# Nanobody variants against a Rap1a immunity protein domain

The target was a Rap1a immunity protein domain-containing protein from Alphaproteobacteria.

Target sequence: MILAGGMIVSSTGAAQALTADDVLNNMTTDQRYSYIAGVVGGLAYSRYLREQPDQAGMSCIYDWYHDAETDSWPQIATWFARHPDRQVEPLLYVLIKRECGE

Starting nanobody, numbered sequentially along the chain: EVQLVESGGGLVQAGGSLRLSCAASGFTVGSWKTGWYRQAPGKQRVVVASINSFGVTYYPDSVKGRFTISRDNAKNTVYLQMNSLKPEDTAVYYCAKSGYNIFGREVHWGQGTQVTVSS

This is the structural model for those sequences.
């Protein structure tokens, strides 16, 4: 399957974990927000699956990412800039653990 | 059923202090984000303090240094200590539990308590 406009998609079908540098330097603003929102959503739902029926952990992750008072994007950008060669998922997990534990 | 009951509001002189209490039932305050919001006449309801399940707090600049949110997990109660009160702090103050379920965001509100700061 080939996706149009996909600087982050391989025509070979190989799964790839994107790095912090890919997000900071190789995406438009809209691509970056959509990608990070997807990773955050996956991490939040995975936490719900571990803790169900308790939703409080999932809720903390969504609150951190979406609430204007936390202003998570500058935190993400600063952290990613310090670790450009690292994968997005572990880097986001560190921020989520700091904010919402585990 | 989630319930939030605010108390501690009243009339106070500028420069004074009040402590608001929010007795919660139907959820554990230590496990969810809770907060205090205020609504002045003709204005939108805005956050003045929040605390998440790990104890991380937030305050807007307008109240930072004067207001302190805290909780007592044994009493399932959230507090707002308000110091150095100003006439601009006059509002109805609401306690809230907020968060996300698998269907989206929801907020549970108390009925509010009036705070009036005289000049």

Nothing here was measured, as all structures and binding effects are computational predictions.

## CDR2 and CDR3 along the target's helical face

The first mutant was Y58I/Y100N/I102W. In the starting nanobody, Y58 lay against target E69, Y100 against target S59, Y62, D63 and H66, and I102 against target Y48 and M58. Predicted binding was weaker, so the start remained the incumbent, the best design so far. The mutant could not be placed reliably on the target, leaving the cause unclear.

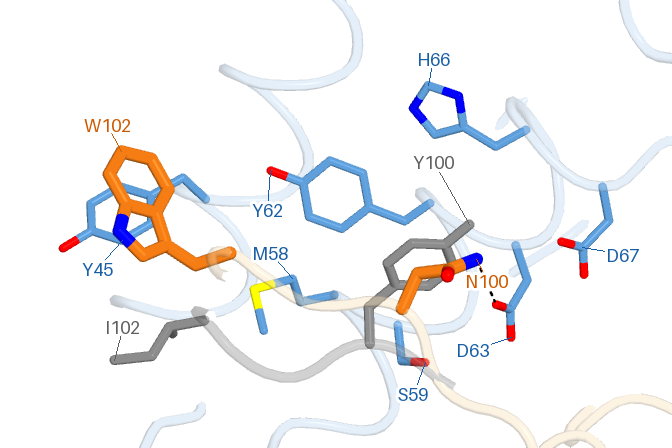
Y100N/I102W near target M58, Y62 and D63, with old side chains gray, new ones orange and target residues blue. Only one of the repeated predictions is pictured each time, with dashes for its possible hydrogen bonds; the description keeps to bonds found in a majority of the models.

S50R/Y100M replaced a CDR2 serine that hydrogen-bonded to target E69, along with the same CDR3 tyrosine. It came out behind in the prediction. Its binding geometry was uncertain, although flexible methionine may be a poor substitute for a flat ring lying along a helix.

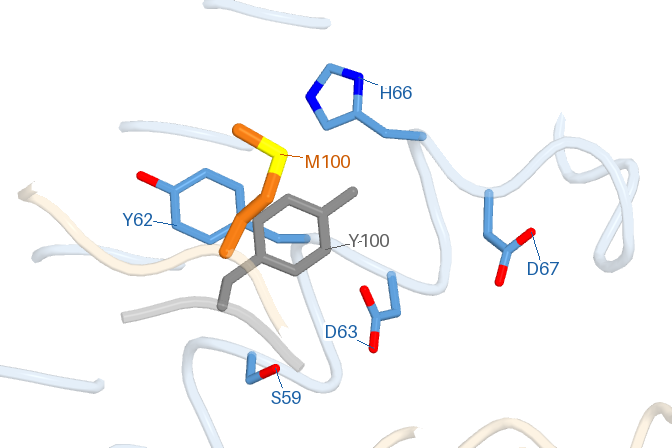
Y100M beside target S59, Y62, D63 and H66.

N52D/R105T changed N52, which hydrogen-bonded to both the backbone and side chain of target E99, and R105, which formed a salt bridge with target D67. The result was a predicted loss, with no dependable structure to inspect. Both mutations made the binder more negative, which plausibly suited this acidic surface badly.

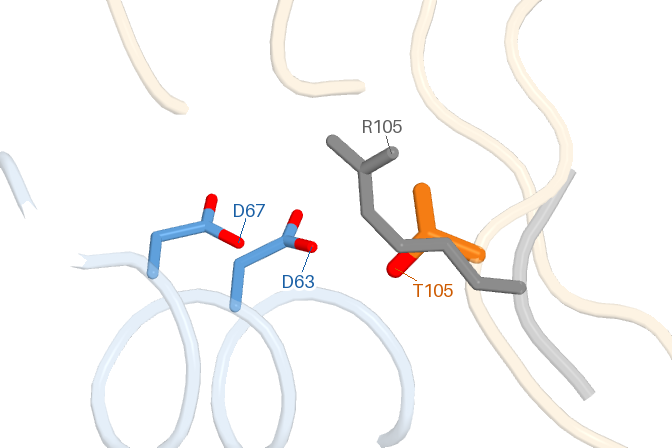
R105T near target D63 and D67, with the mutant laid onto the incumbent's pose.

N52Y/F54W/R105F revisited those two positions and also changed F54, which rested on target C100 and G101. The modelled interface improved, and this became the incumbent. Y52 met target D63, D67 and T70, hydrogen-bonding to D67. W54 spread over target C60, D63, W64, T70 and E99, hydrogen-bonding to E99. F105 found no stable partner, and binder K33 lost its salt bridge to target E69. Broader CDR2 packing probably outweighed those costs, though no mutation was tested alone.

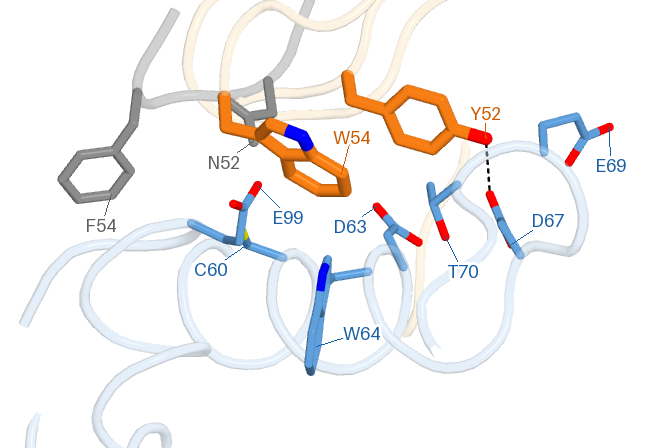
N52Y/F54W among target C60, D63, W64, D67, T70 and E99.

## The acidic patch around target D63, D67 and E69

In Y52R/Y58N/Y100F, three tyrosines were replaced: Y52 on target D63, D67 and T70, Y58 on target E69, and Y100, now packed against target Y62. This was a poorer predicted binder. R52 paired with target D67, N58 stayed on E69, and F100 contacted Y62 and D63. However, binder K33 lost its salt bridge to D67 and W54 its hydrogen bond to target E99, so disturbed neighbours may have contributed.

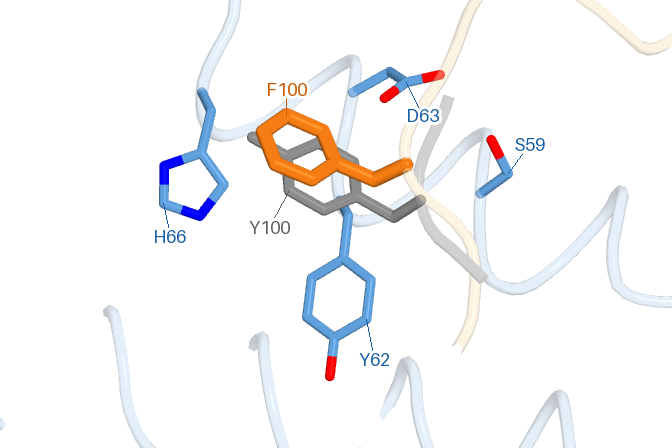
Y100F alongside target S59, Y62, D63 and H66.

Y52R/S98L combined the same replacement of Y52 with a change at CDR3 residue S98, which had no consistent target contact. Predicted binding was much stronger, and both mutations were carried forward. R52 formed salt bridges with target D67 and E69, while binder K33 and S50 regained their bonds to E69. L98 only grazed target D63. Matching positive charge to the acidic patch is an appealing explanation, but Y52R had also appeared in the previous loss. Leucine's effect on the loop, or keeping Y58 and Y100, may therefore have mattered.

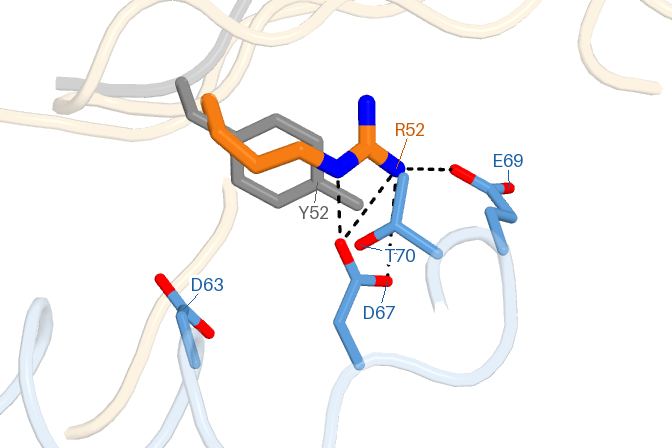
Y52R facing target D63, D67, E69 and T70.

Next came W54S/Y100W/F105R. W54 had covered target C60, D63, W64 and E99, Y100 lay on target S59, Y62 and D63, and F105 just brushed D63. A predicted gain made this the new incumbent. S54 hydrogen-bonded to target E99. W100 kept the backbone hydrogen bond to target S59, reached H66 and added a hydrogen bond to D63, while R105 scarcely met H66. Binder R52 gave up its salt bridge to target E69 but gained packing on D63 and a hydrogen bond to T70. The smaller residue at 54 may have let the nearby polar groups settle more favorably.

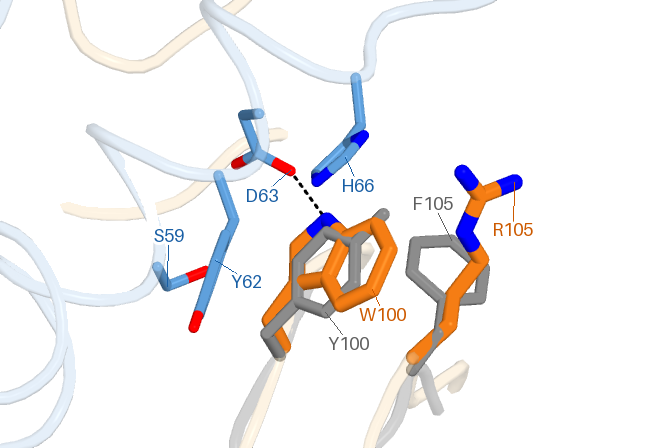
Y100W/F105R with target S59, Y62, D63 and H66.

## CDR1 and CDR3 near target Y48, A56 and M58

S31Y/W100H/I102F altered S31, at the edge of target A56, and W100, stretched from target S59 to H66. It also replaced I102, which sat against target Y48 and M58 with a backbone hydrogen bond to Q55. The mutant came out far behind in the prediction and had no trustworthy pose. Histidine may have covered too little of the helix, or phenylalanine may have fitted poorly in isoleucine's place.

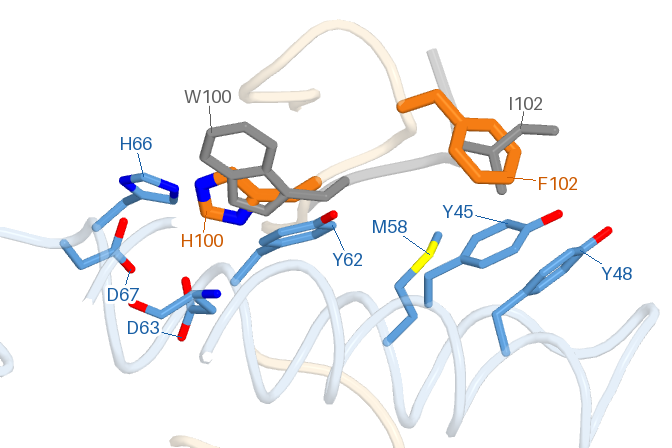
W100H/I102F near target Y48, M58, Y62, D63 and H66.

W32N/S54N/I102W changed the tryptophan lying over target Q55, A56 and S59, the serine bonded to target E99, and the isoleucine on target Y48 and M58. The modelled interface deteriorated sharply. N54 still hydrogen-bonded to E99, but N32 made no lasting contact, and W102 met target Y45 instead of isoleucine's partners. Losing two neighbouring patches of nonpolar packing was the likely cause.

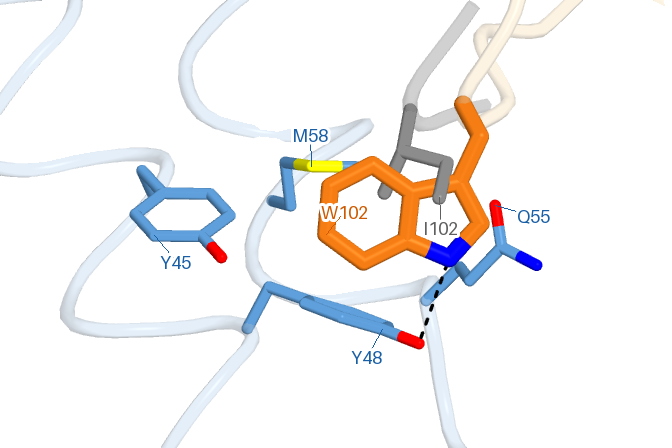
I102W among target Y45, Y48, Q55 and M58.

## The contacts with target E69 and E99

S31R/S54D/Y58W involved the binder's light touch on target A56, its hydrogen bond to E99 and its packing on E69, respectively. Predicted binding was far weaker. R31 gained a salt bridge to the target's D54, and W58 a hydrogen bond to the backbone of E69. The binder's new aspartate, however, sat close to target E99, and repulsion between the two carboxylates may have outweighed those additions.

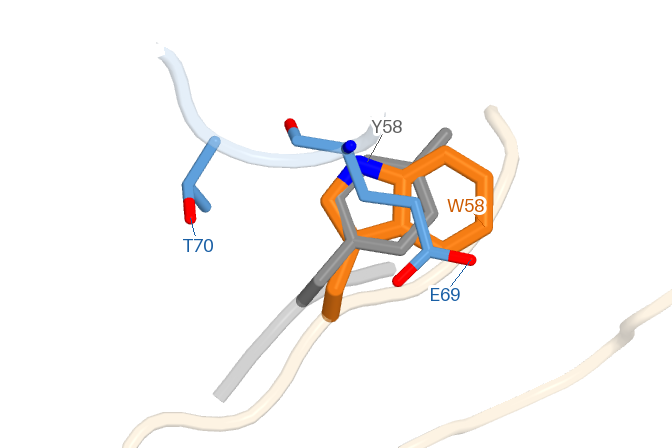
Y58W next to target E69 and T70.

K33H/S54R replaced the lysine that lay against target D63 and bridged to D67 and E69, plus the serine on target E99. A large predicted loss followed. R54 formed a salt bridge with E99 and H33 hydrogen-bonded to D63, while binder W100 lost its own bond to D63. Histidine is shorter than lysine and mostly neutral, and the new contacts probably could not compensate for losing K33's salt bridges.

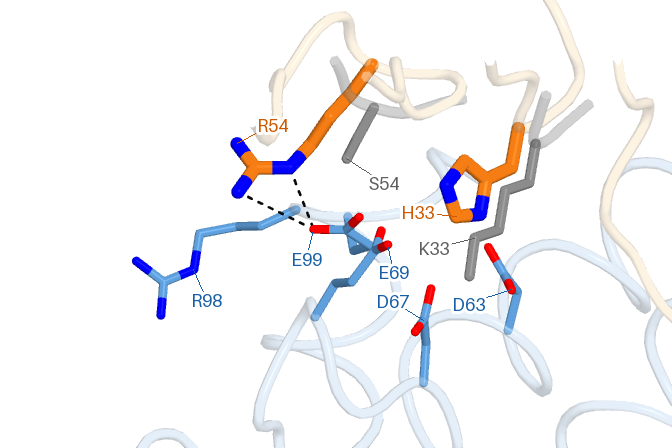
K33H/S54R with target D63, D67, E69 and E99.

## The helix surface from target S59 to H66

G30S/W100Y changed a CDR1 glycine with no regular target partner and the tryptophan on target S59, Y62, D63 and H66. Predicted binding was essentially unchanged, and the incumbent stayed. S30 remained out of steady contact, while Y100 kept the same packing partners and the backbone bond to S59, lacking only the hydrogen bond to D63. This suggests that covering the helix with a large aromatic mattered more than that bond.

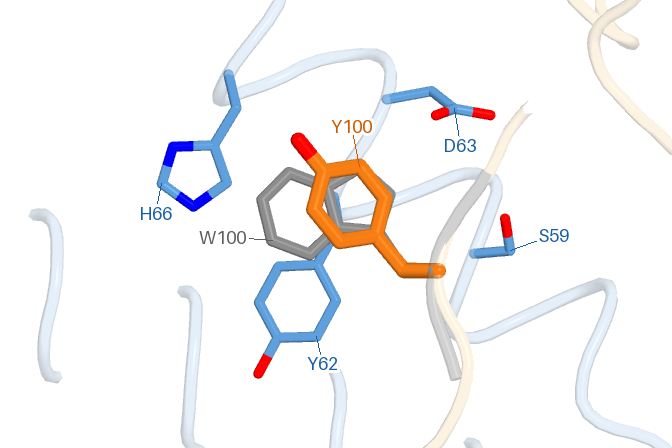
W100Y against target S59, Y62, D63 and H66.

## The polar network around target D67 and T70

R52L/Y58K replaced the tyrosine on target E69 and an arginine that contacted target D63, hydrogen-bonded to T70 and bridged to D67 and E99. The modelled interface deteriorated. L52 made only glancing contacts, and binder S54 lost its hold on E99. K58 bonded to the backbone of E69 and binder R105 paired with D67, but positive charge elsewhere apparently did not replace R52's network.

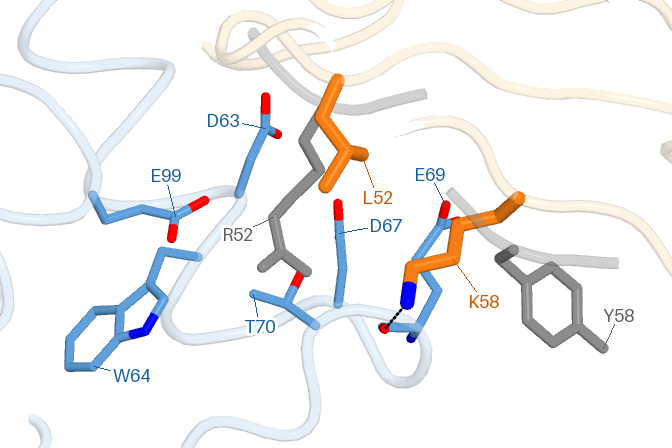
R52L/Y58K near target D63, D67, E69, T70 and E99.

R52S/S53Y/Y58F changed the same two residues together with S53, which skimmed target C60. It was a much poorer predicted binder. Y53 packed against target C60 and C100, and F58 stayed on E69, but S52 held no steady contact. Serine was probably too short to reach the acids that arginine had linked.

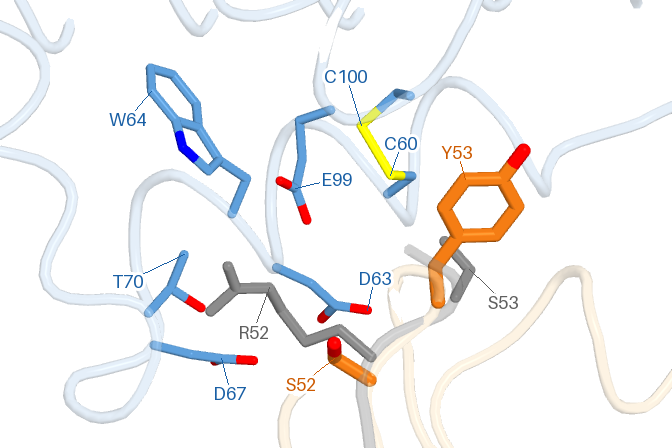
R52S/S53Y with target C60, D67, T70, E99 and C100.

S50D/R52K exchanged the serine hydrogen-bonded to target E69 and the arginine between target D67 and E99. This one fell behind in the prediction. K52 retained bonds to target D67 and T70, but D50 brought a negative charge next to E69, and binder K33 lost its salt bridges. The added acid likely disrupted the local charge pairing, though its effect was not separated from that of R52K.

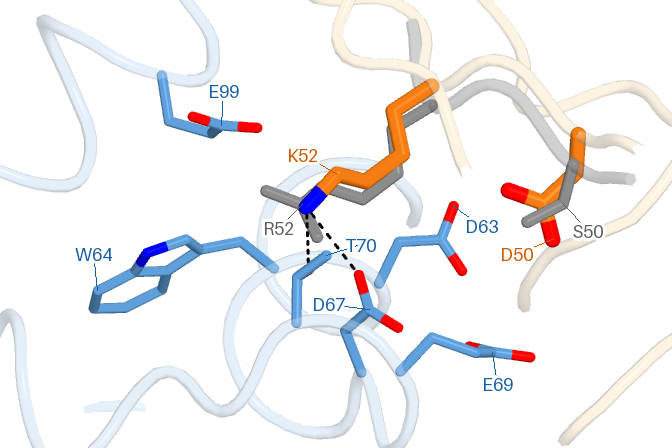
S50D/R52K beside target D67, E69, T70 and E99.

W32P/R52K/Y58F altered the tryptophan on target Q55, A56 and S59, the arginine bridging target D67 and E99, and the tyrosine on target E69. The predicted loss was large. K52 preserved the salt bridges and F58 the packing, whereas P32 had no stable contact and binder S54 disengaged from E99. As with W32N, removal of the broad indole surface was a likely contributor, and proline may also have distorted CDR1.

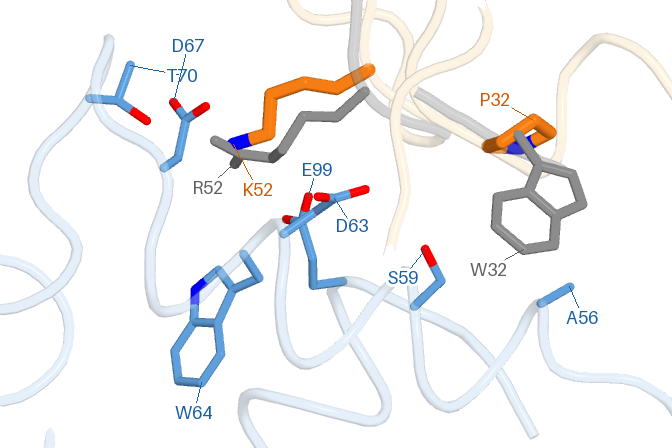
W32P/R52K near target A56, S59, D67 and E99.

## The side chains flanking target D63

S31G/K33T/R105G shortened K33, the partner of target D63, D67 and E69, and two residues in marginal contact with target A56 and H66. Predicted binding was much weaker. No reliable complex emerged, so the reason is uncertain, but loss of the lysine's charge would agree with the mutant containing K33H.

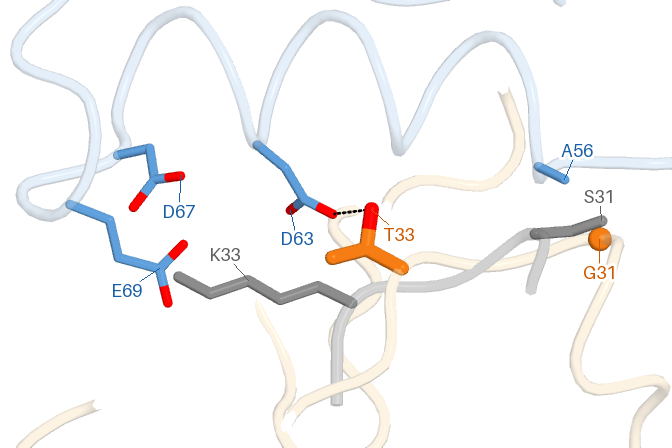
S31G/K33T with target A56, D63, D67 and E69.

S54R/W100N replaced the serine bonded to target E99 and the tryptophan spanning target S59 to H66. It came out far behind in the prediction. R54 touched E99 without forming a salt bridge. N100 made backbone hydrogen bonds to target S59 and D63 but packed only against Y62. Binder K33 and R52 both lost their packing on D63, and R52 its bridge to target D67, suggesting that the large ring may also have supported the adjacent charged contacts.

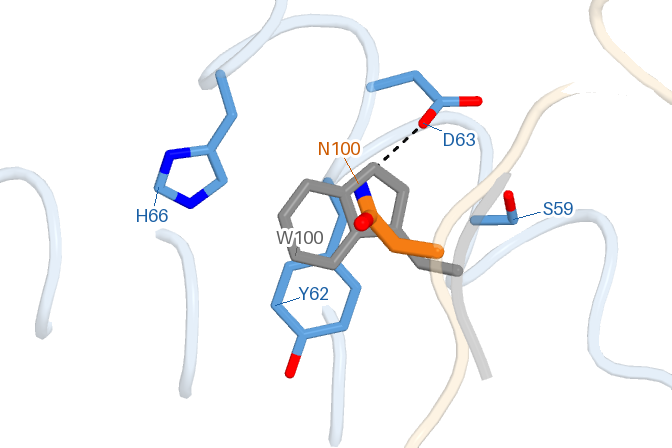
W100N alongside target S59, Y62, D63 and H66.

## The whole interface

The best design overall was the incumbent established by W54S/Y100W/F105R. It differed from the start by N52R/F54S/S98L/Y100W, since position 105 had returned to arginine. Its predicted binding was far stronger than the start's, and its interface was modelled with confidence.

Final sequence: EVQLVESGGGLVQAGGSLRLSCAASGFTVGSWKTGWYRQAPGKQRVVVASIRSSGVTYYPDSVKGRFTISRDNAKNTVYLQMNSLKPEDTAVYYCAKLGWNIFGREVHWGQGTQVTVSS

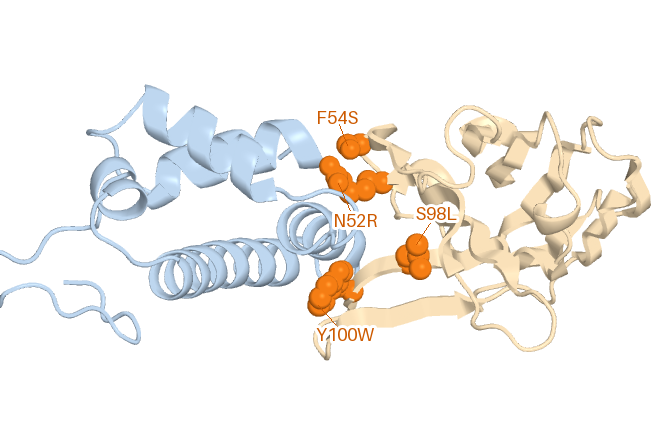
The final complex, with the target pale blue, the binder pale orange and side chains that differ from the start as orange spheres.

The predictions favor a binder that combines nonpolar packing on the target's helices with positive charge at its acidic patch. The packing came from W32 over target Q55, A56 and S59, isoleucine at 102 against target Y48 and M58, and tryptophan or tyrosine at 100 along target S59 to H66. The charge came from K33, paired with target D67 and E69, and R52, paired with target D67 and E99. Small, neutral serines at 50 and 54 added hydrogen bonds to target E69 and E99, and Y58 rested on E69. Binder L98 accompanied a large predicted gain, though its contacts did not explain why.

The predictions argue against acidic residues at binder positions 50, 52 and 54, against replacing K33 or R52 in this arrangement, and against small side chains at 32 or 100 or bulky aromatics at 102. Because the mutations came in groups, these preferences are inferences. Across the series, new contacts at the rim repeatedly failed to rescue predicted binding once the central packing or charge pairing was disturbed.